# A minibinder against an RXLR effector WY-domain protein

Target sequence: MTTQTFIKKRPYLCWYVKDLSKLSDKSVLEHTLNYGTMSDVQSLIKLLGMNKSSKLFASLAKAKRQNLRPQTKNYFKLYFAQYDKRSK

Starting binder, 64 residues: SGNPQERFAVGGVDDERDAEFQLELLREARRTSTDPRSRREYAEAIDAVKRKLAELRRERRRRQ

Co-folded model of the target and the binder:
């Protein structure tokens, strides 16, 4: 399964996007973190891999133009930090 | 077409360990947040995860 297929199956994540084929993995992650359930998030992380997901999230969190809600950004900062501790 | 979701939703794999992990993260997120709306949303999510965790523990006990 690709990230484009993942997001196409979940129209509630991307209802305002004109061309789904142009969404990067980072953009798919951003939509999923903002609008998805934790089940959606965990499914996407399985698809991307935890290491790639963590790196993409770090990039999103540092960007000045990003669409993450403050509580979403804060929660997932802790989520990925705790994963690093637990992945030993 | 507006933003259809304003809630911080939690769901996950049906796994007690994962639920315990999410609960600890939500408590930390709430503690470190200064925004009253975010703190309320985290509290609601904490309650939801606590209910799910209790359900998972009951299911495990029935299987034993």
């Amino acid at each position: 399964m690709t990230t484009q297929t993942f997001i196409k199956k979940r129209p509630y994540l991307c209802w305002y996007v004109k061309d789904l084929s142009k969404l990067s993995d980072k953009s798919v992650l951003e939509h999923t973190l903002n609008y998805g359930t934790m089940s959606d998030v965990q499914s996407l992380i399985k698809l991307l891999g935890m290491n790639k997901s963590s790196k993409l999230f770090a990039s999103l969190a540092k960007a000045k133009r990003q669409n993450l809600r403050p509580q979403t950004k804060n929660y997932f900062k802790l989520y990925f930090a705790q994963y690093d501790k637990r992945s030993k | 077409s507006g933003n259809p979701q304003e809630r911080f939703a939690v769901g996950g794999v049906d796994d007690e360990r994962d639920a315990e992990f999410q609960l600890e993260l939500l408590r930390e997120a709430r503690r470190t947040s200064t925004d009253p709306r975010s703190r309320r949303e985290y509290a609601e999510a904490i309650d939801a995860v606590k209910r799910k965790l209790a359900e998972l523990r009951r299911e495990r006990r029935r299987r034993q």

The site on the target, an RXLR phytopathogen effector WY-domain protein, combined a helix bearing Gln71, Asn74, Tyr75, Leu78 and Tyr79 with loop residues Thr37 and Arg69. All three binder helices reached it. No experimental measurements were used: structures and binding outcomes alike were computational predictions.

Each mutant was compared with the baseline, the best design up to that point. All mutations were in the binder.

## p.Ser1Gly+p.Tyr42Gln

Against the baseline, p.Ser1Gly+p.Tyr42Gln lost on predicted affinity. Terminal Ser1 had made no lasting contact, whereas Tyr42, in helix 3, had rested on target Gln71 and hydrogen-bonded to its backbone and to Asn74. The mutant could not be placed reliably. Loss of the aromatic ring was the likelier cause, although the mutations were not separated.

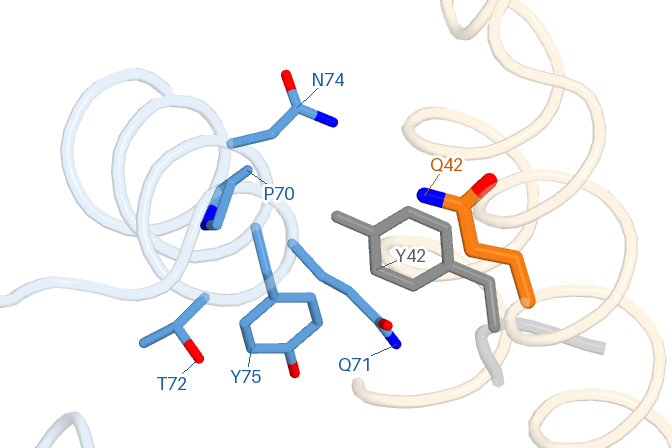
p.Tyr42Gln near target Gln71 and Asn74, with the old side chain gray, the new one orange and target residues blue. Dashes in these pictures mark polar contacts in a single prediction; some don't hold up in repeat predictions, and the text doesn't count them.

## p.Phe8Trp+p.Ala29Val

The p.Phe8Trp+p.Ala29Val pair was expected to weaken the complex. Phe8, in helix 1, had packed against target Thr72 and Tyr75, and the backbone of Ala29, in helix 2, had hydrogen-bonded to Asn74. No dependable binding mode emerged. Both replacements added bulk, so either might have crowded the interface.

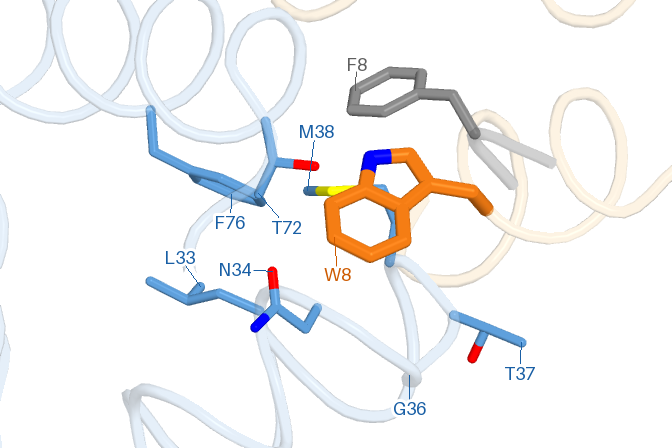
p.Phe8Trp overlaid on the earlier pose, near target Thr37, Met38, Thr72 and Phe76.

## p.Pro4Leu

The p.Pro4Leu mutant showed far better predicted binding and became the baseline. In helix 1, Pro4 had touched target Trp15; Leu4 lay against Gln71 instead, and the binder shifted. Binder Arg7 gained hydrogen bonds to the backbone of target Leu33 and Gly36, and Phe8 reached Met38, while the bonds from binder Glu6 to Arg69 and Glu41 to Gln71 disappeared. The benefit may have come from this reseating as much as from leucine itself.

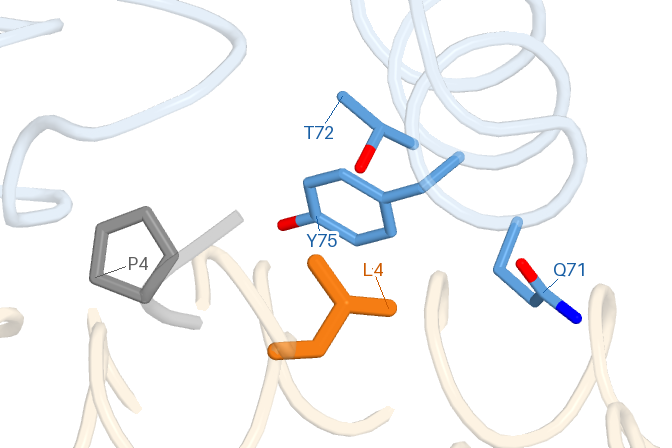
p.Pro4Leu near target Gln71, Thr72 and Tyr75, with the old binder overlaid on the new pose.

## p.Leu4Pro+p.Gln5Met

With p.Leu4Pro+p.Gln5Met, binding would probably be improved, and this mutant became the baseline. The restored Pro4 met target Arg69. Gln5 had lacked a steady partner, but Met5 packed against Gln71 and Tyr75. Binder Arg7 lost its new bonds, while Phe8 added packing on Thr37 and Phe76 and a backbone-to-backbone hydrogen bond with Met38.

Only Met5 now differed from the starting sequence, so the overall gain belonged to it. Its flexible, nonpolar chain plausibly suited the Tyr75 ring better than a polar amide.

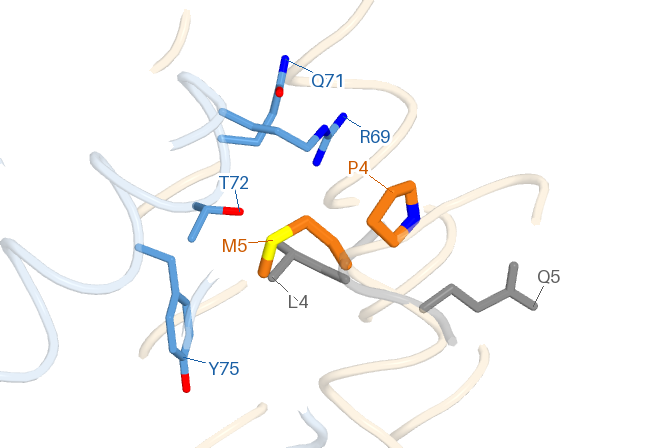
p.Leu4Pro+p.Gln5Met near target Arg69, Gln71, Thr72 and Tyr75.

## p.Ser38Glu

Introducing p.Ser38Glu lowered the computed affinity. Ser38, in helix 3, had both touched and hydrogen-bonded to target Gln71; glutamate kept only the packing. Binder Glu41 regained its bond to Gln71, apparently without compensating. A small hydroxyl seemed to fit here better than a longer, charged group.

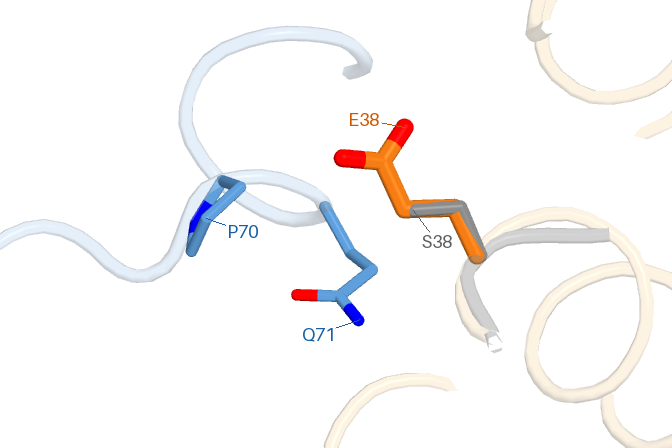
p.Ser38Glu beside target Pro70 and Gln71.

## p.Arg7Gln+p.Phe8Tyr

According to the prediction, p.Arg7Gln+p.Phe8Tyr made the binder far worse at holding the target. Arg7 had only grazed target Thr37, and Gln7 found no steady partner. Tyr8 kept most of phenylalanine's contacts but lost Val41, and the bond from binder Asp18 to target Gln42 disappeared. Burying a hydroxyl among largely nonpolar residues may have been costly, though removing arginine could also have contributed.

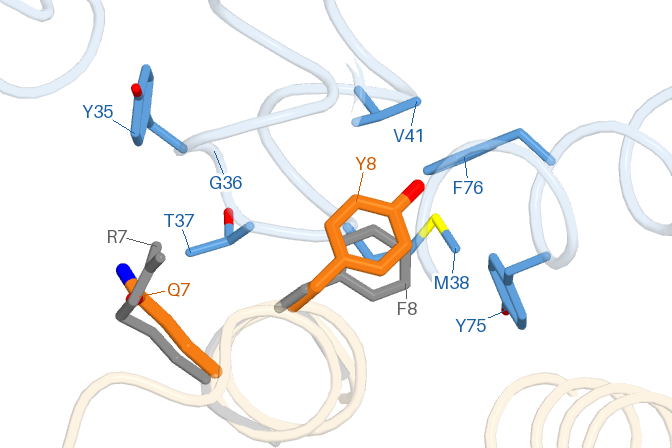
p.Arg7Gln+p.Phe8Tyr near target Thr37, Met38, Val41, Tyr75 and Phe76.

## p.Glu28Ala

The p.Glu28Ala mutant roughly tied with the baseline on predicted affinity and was not retained. Glu28, in helix 2, had leaned on target Leu78, which alanine scarcely reached. Binder Asp18 also lost Gln42, and Phe21 lost Gln82. These contacts appeared to contribute little.

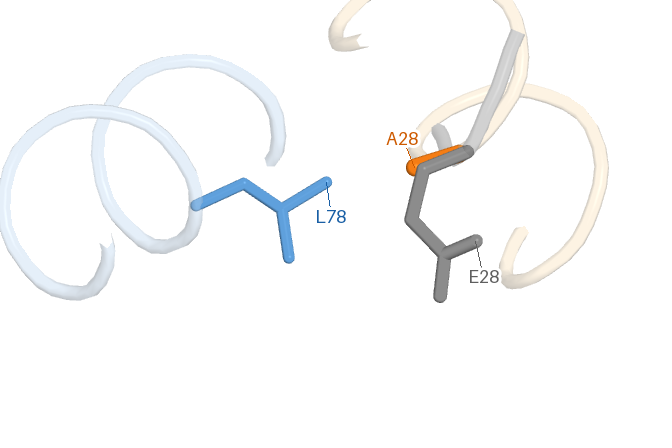
p.Glu28Ala beside target Leu78.

## p.Phe8Met+p.Phe21Ala

The p.Phe8Met+p.Phe21Ala pair was expected to leave the complex about as strong, and the baseline stood. Met8 preserved the backbone bond and packing on target Thr37, Met38 and Tyr75, but not Val41 or Phe76. In helix 2, Ala21 gave up phenylalanine's contacts with Tyr79, Gln82 and Tyr83, while binder Leu25 picked up Gln82. Either both rings were dispensable, or a gain at one position masked a loss at the other.

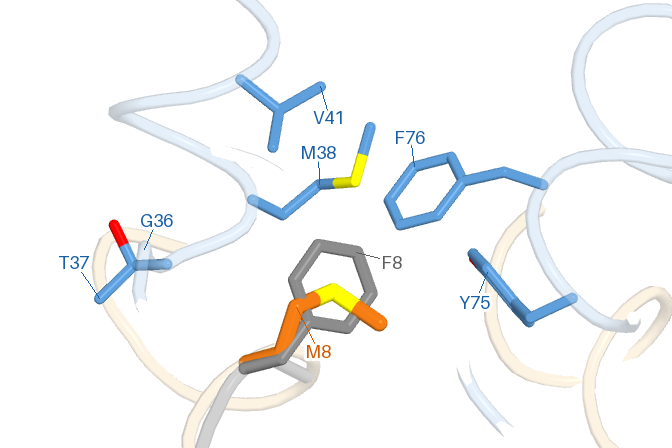
p.Phe8Met near target Thr37, Met38, Val41, Tyr75 and Phe76.

## p.Met5His+p.Ser33Lys

The p.Met5His+p.Ser33Lys mutant showed much poorer predicted binding. Met5 had covered target Gln71 and Tyr75, while loop residue Ser33 had only brushed Asn74. The mutant's position was uncertain, so new contacts could not be assigned. A rigid, polar imidazole may have been a poor substitute for methionine, but lysine's share was unknown.

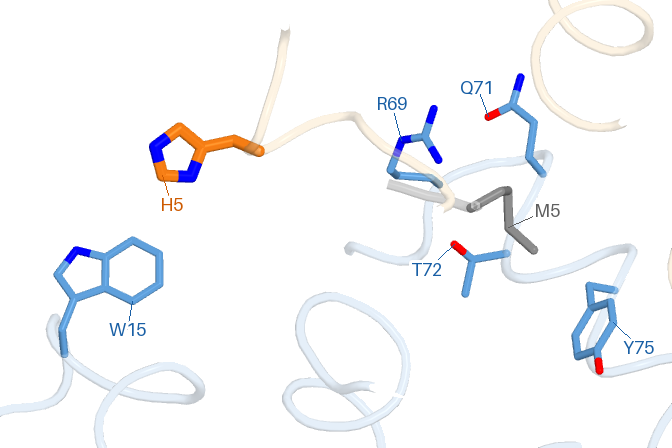
p.Met5His overlaid on the earlier pose, near target Arg69, Gln71 and Tyr75.

## p.Met5His+p.Gln22Arg

With p.Met5His+p.Gln22Arg, binding would probably be severely compromised. Besides replacing Met5, this put a long, charged residue in helix 2 where Gln22 had touched target Met38. Again no reliable pose resulted. Histidine was common to both mutants, which strengthened the case against it without isolating its effect.

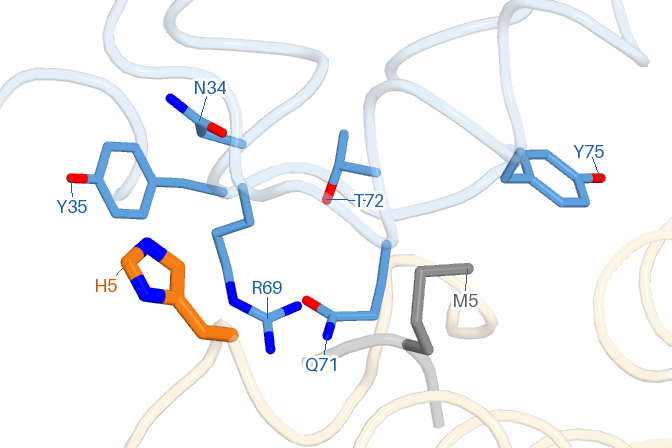
p.Met5His overlaid on the earlier pose, near target Tyr35, Gln71 and Tyr75.

## p.Phe8Met+p.Glu24Arg

Introducing p.Phe8Met+p.Glu24Arg raised the predicted affinity, and both mutations entered the baseline. Met8 retained the backbone bond and packed on target Thr37, Met38, Tyr75 and Phe76, though not Val41. New hydrogen bonds joined the binder's Gly11 backbone to Ser39 and its Ser33 to Asn74, while the Asp18–Gln42 and Phe21–Gln82 contacts lapsed.

Position 24, in helix 2, had no steady target contact with either side chain. Methionine's flexibility may have let helix 1 settle, or the charge reversal may have acted indirectly; neither mutation was tested alone.

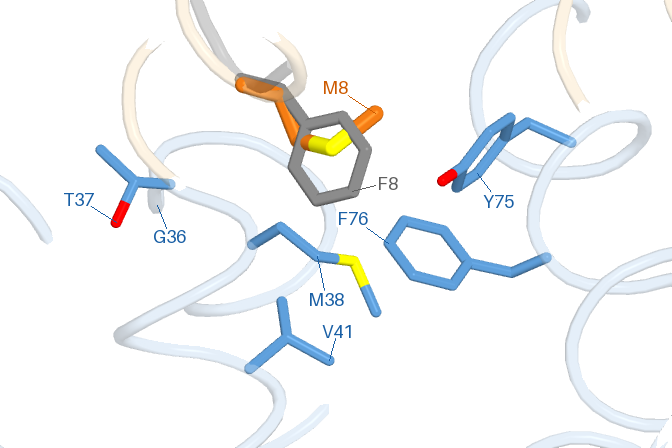
p.Phe8Met among target Thr37, Met38, Tyr75 and Phe76.

## p.Gly12Ala

According to the prediction, p.Gly12Ala made the binder worse at holding the target. Gly12, in helix 1, had skimmed target Thr37, Met38 and Ser39, whereas alanine made no steady contact. Binder Gly11, Gln22 and Ser33 lost their hydrogen bonds to Ser39, Tyr75 and Asn74, respectively. Even a methyl group perhaps prevented the helix's close approach.

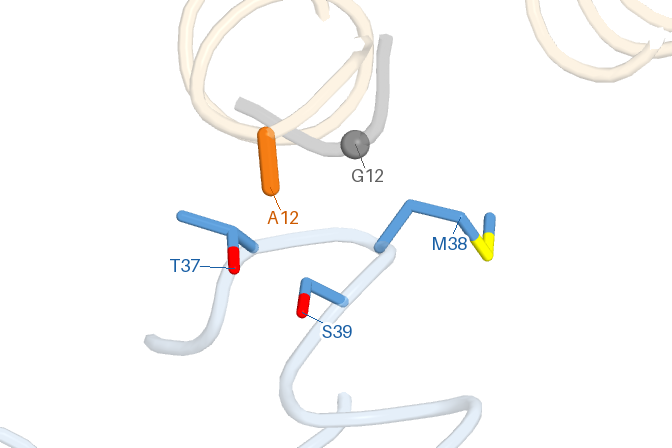
p.Gly12Ala near target Thr37, Met38 and Ser39.

## p.Tyr42Phe

Against the baseline, p.Tyr42Phe roughly tied on predicted affinity and was not adopted. Phenylalanine lost the hydrogen bonds to target Gln71 and Asn74, but stayed on Gln71 and also packed against Tyr75. Taken with the earlier glutamine mutant, this suggested that the ring mattered more than its hydroxyl.

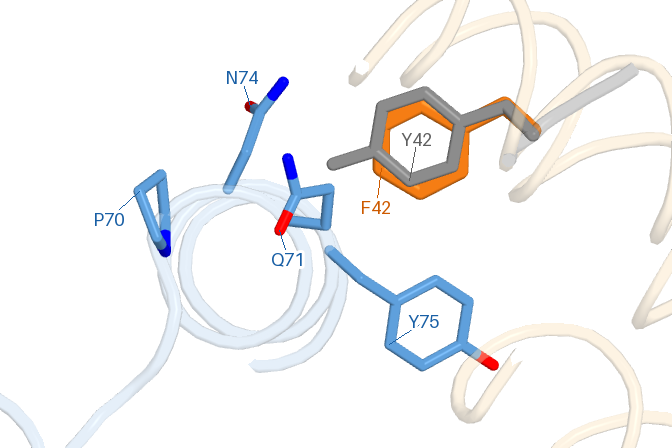
p.Tyr42Phe near target Gln71, Asn74 and Tyr75.

## p.Met5Phe+p.Glu28Leu

The p.Met5Phe+p.Glu28Leu pair was expected to weaken the complex greatly. Phe5 kept target Gln71 and Tyr75 and added Thr72, while Leu28 touched Leu78 as glutamate had. Despite gains by binder Gln22 and Glu41, Met8 lost Tyr75, and the Gly11 and Ser33 hydrogen bonds broke. A rigid ring at position 5 may have displaced helix 1, although Leu28 could not be excluded.

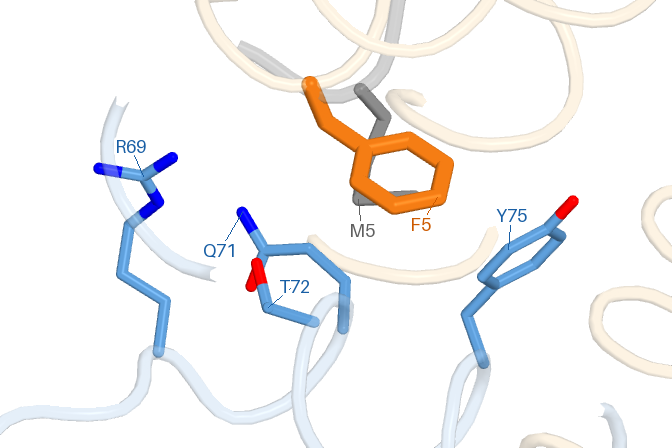
p.Met5Phe near target Arg69, Gln71, Thr72 and Tyr75.

## p.Asp18Trp

The p.Asp18Trp mutant showed poorer predicted binding. Asp18, in helix 2, had no steady partner in this baseline; tryptophan packed against target Met38, Gln42 and Tyr79. However, the binder's Gly11 and Ser33 hydrogen bonds were lost. The large indole may have gained its contacts at the expense of the fit elsewhere.

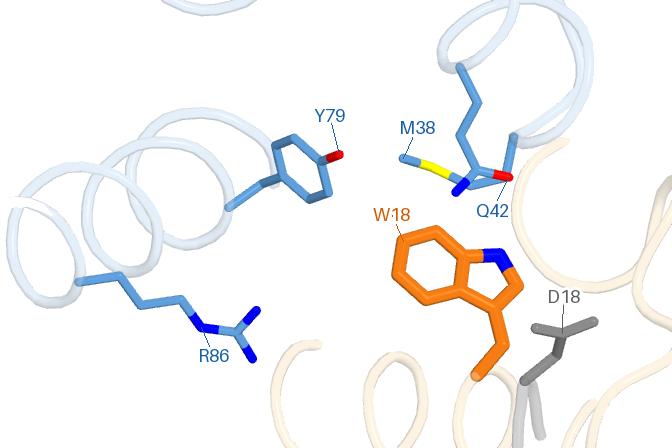
p.Asp18Trp near target Met38, Gln42, Tyr79 and Arg86.

## p.Met8Leu

With p.Met8Leu, binding would probably be little changed, so methionine stayed. Leucine reproduced its packing and the backbone bond to target Met38. Binder Gly11 lost Ser39, while Arg7 gained packing on Tyr35 and hydrogen bonds to the backbone of Asn34 and Gly36. The pocket seemed to accept either aliphatic side chain.

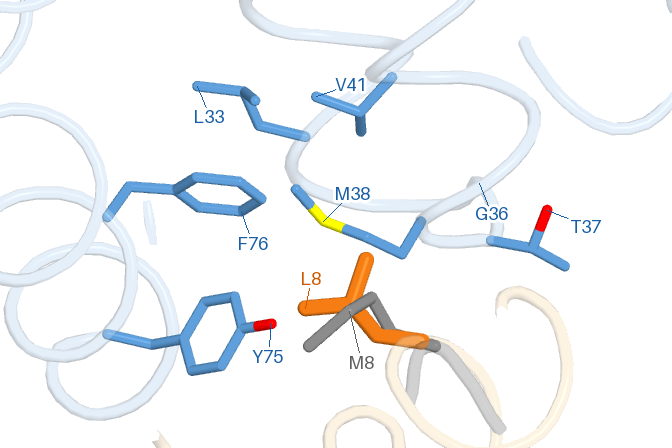
p.Met8Leu near target Thr37, Met38, Tyr75 and Phe76.

## p.Met8Leu+p.Arg17Glu

Introducing p.Met8Leu+p.Arg17Glu kept the predicted affinity about level, and the baseline was unchanged. Leu8 again matched methionine's contacts, and Arg7 made the same gains. Position 17, in helix 2, had no steady target contact before or after, consistent with the charge reversal having little effect.

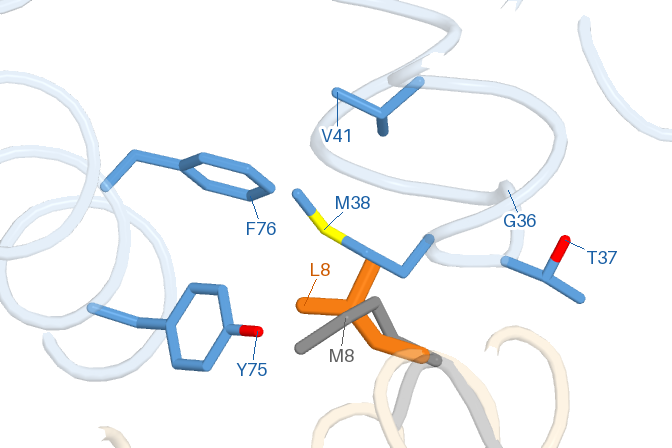
p.Met8Leu among target Gly36, Thr37, Met38, Tyr75 and Phe76.

## The final design and the target's preferences

The best design carried p.Gln5Met+p.Phe8Met+p.Glu24Arg. It was predicted to bind far better than the starting binder, with a confidently modelled interface.

Final sequence: SGNPMERMAVGGVDDERDAEFQLRLLREARRTSTDPRSRREYAEAIDAVKRKLAELRRERRRRQ

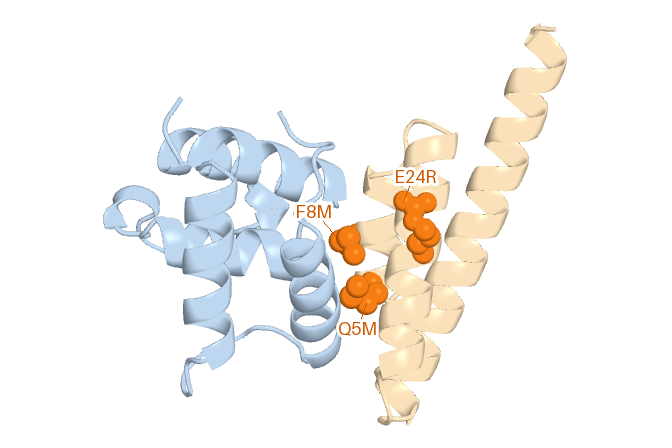
The final complex, with the target pale blue, the binder pale orange and side chains differing from the start as orange spheres.

The predictions favored nonpolar packing around target Tyr75. In the binder, that meant flexible methionine at position 5 and methionine or leucine at position 8, whose backbone bonded to target Met38. Binder Leu25 and Leu26, never varied, also packed on Tyr75. Around target Gln71, the preference was for a small hydroxyl at binder position 38 and an aromatic ring at 42, while Glu41 formed a salt bridge with target Arg69. Glycine was favored at position 12, and positions 17 and 28 tolerated glutamate and alanine, respectively.

The predictions argued against alanine at 12, tryptophan at 18 and glutamate at 38. Histidine or phenylalanine at 5, tyrosine or tryptophan at 8 and glutamine at 42 were also suspect, though tested only alongside other mutations. Overall, they favored side chains that let helix 1 sit close to the target over bulkier ones that merely added contacts.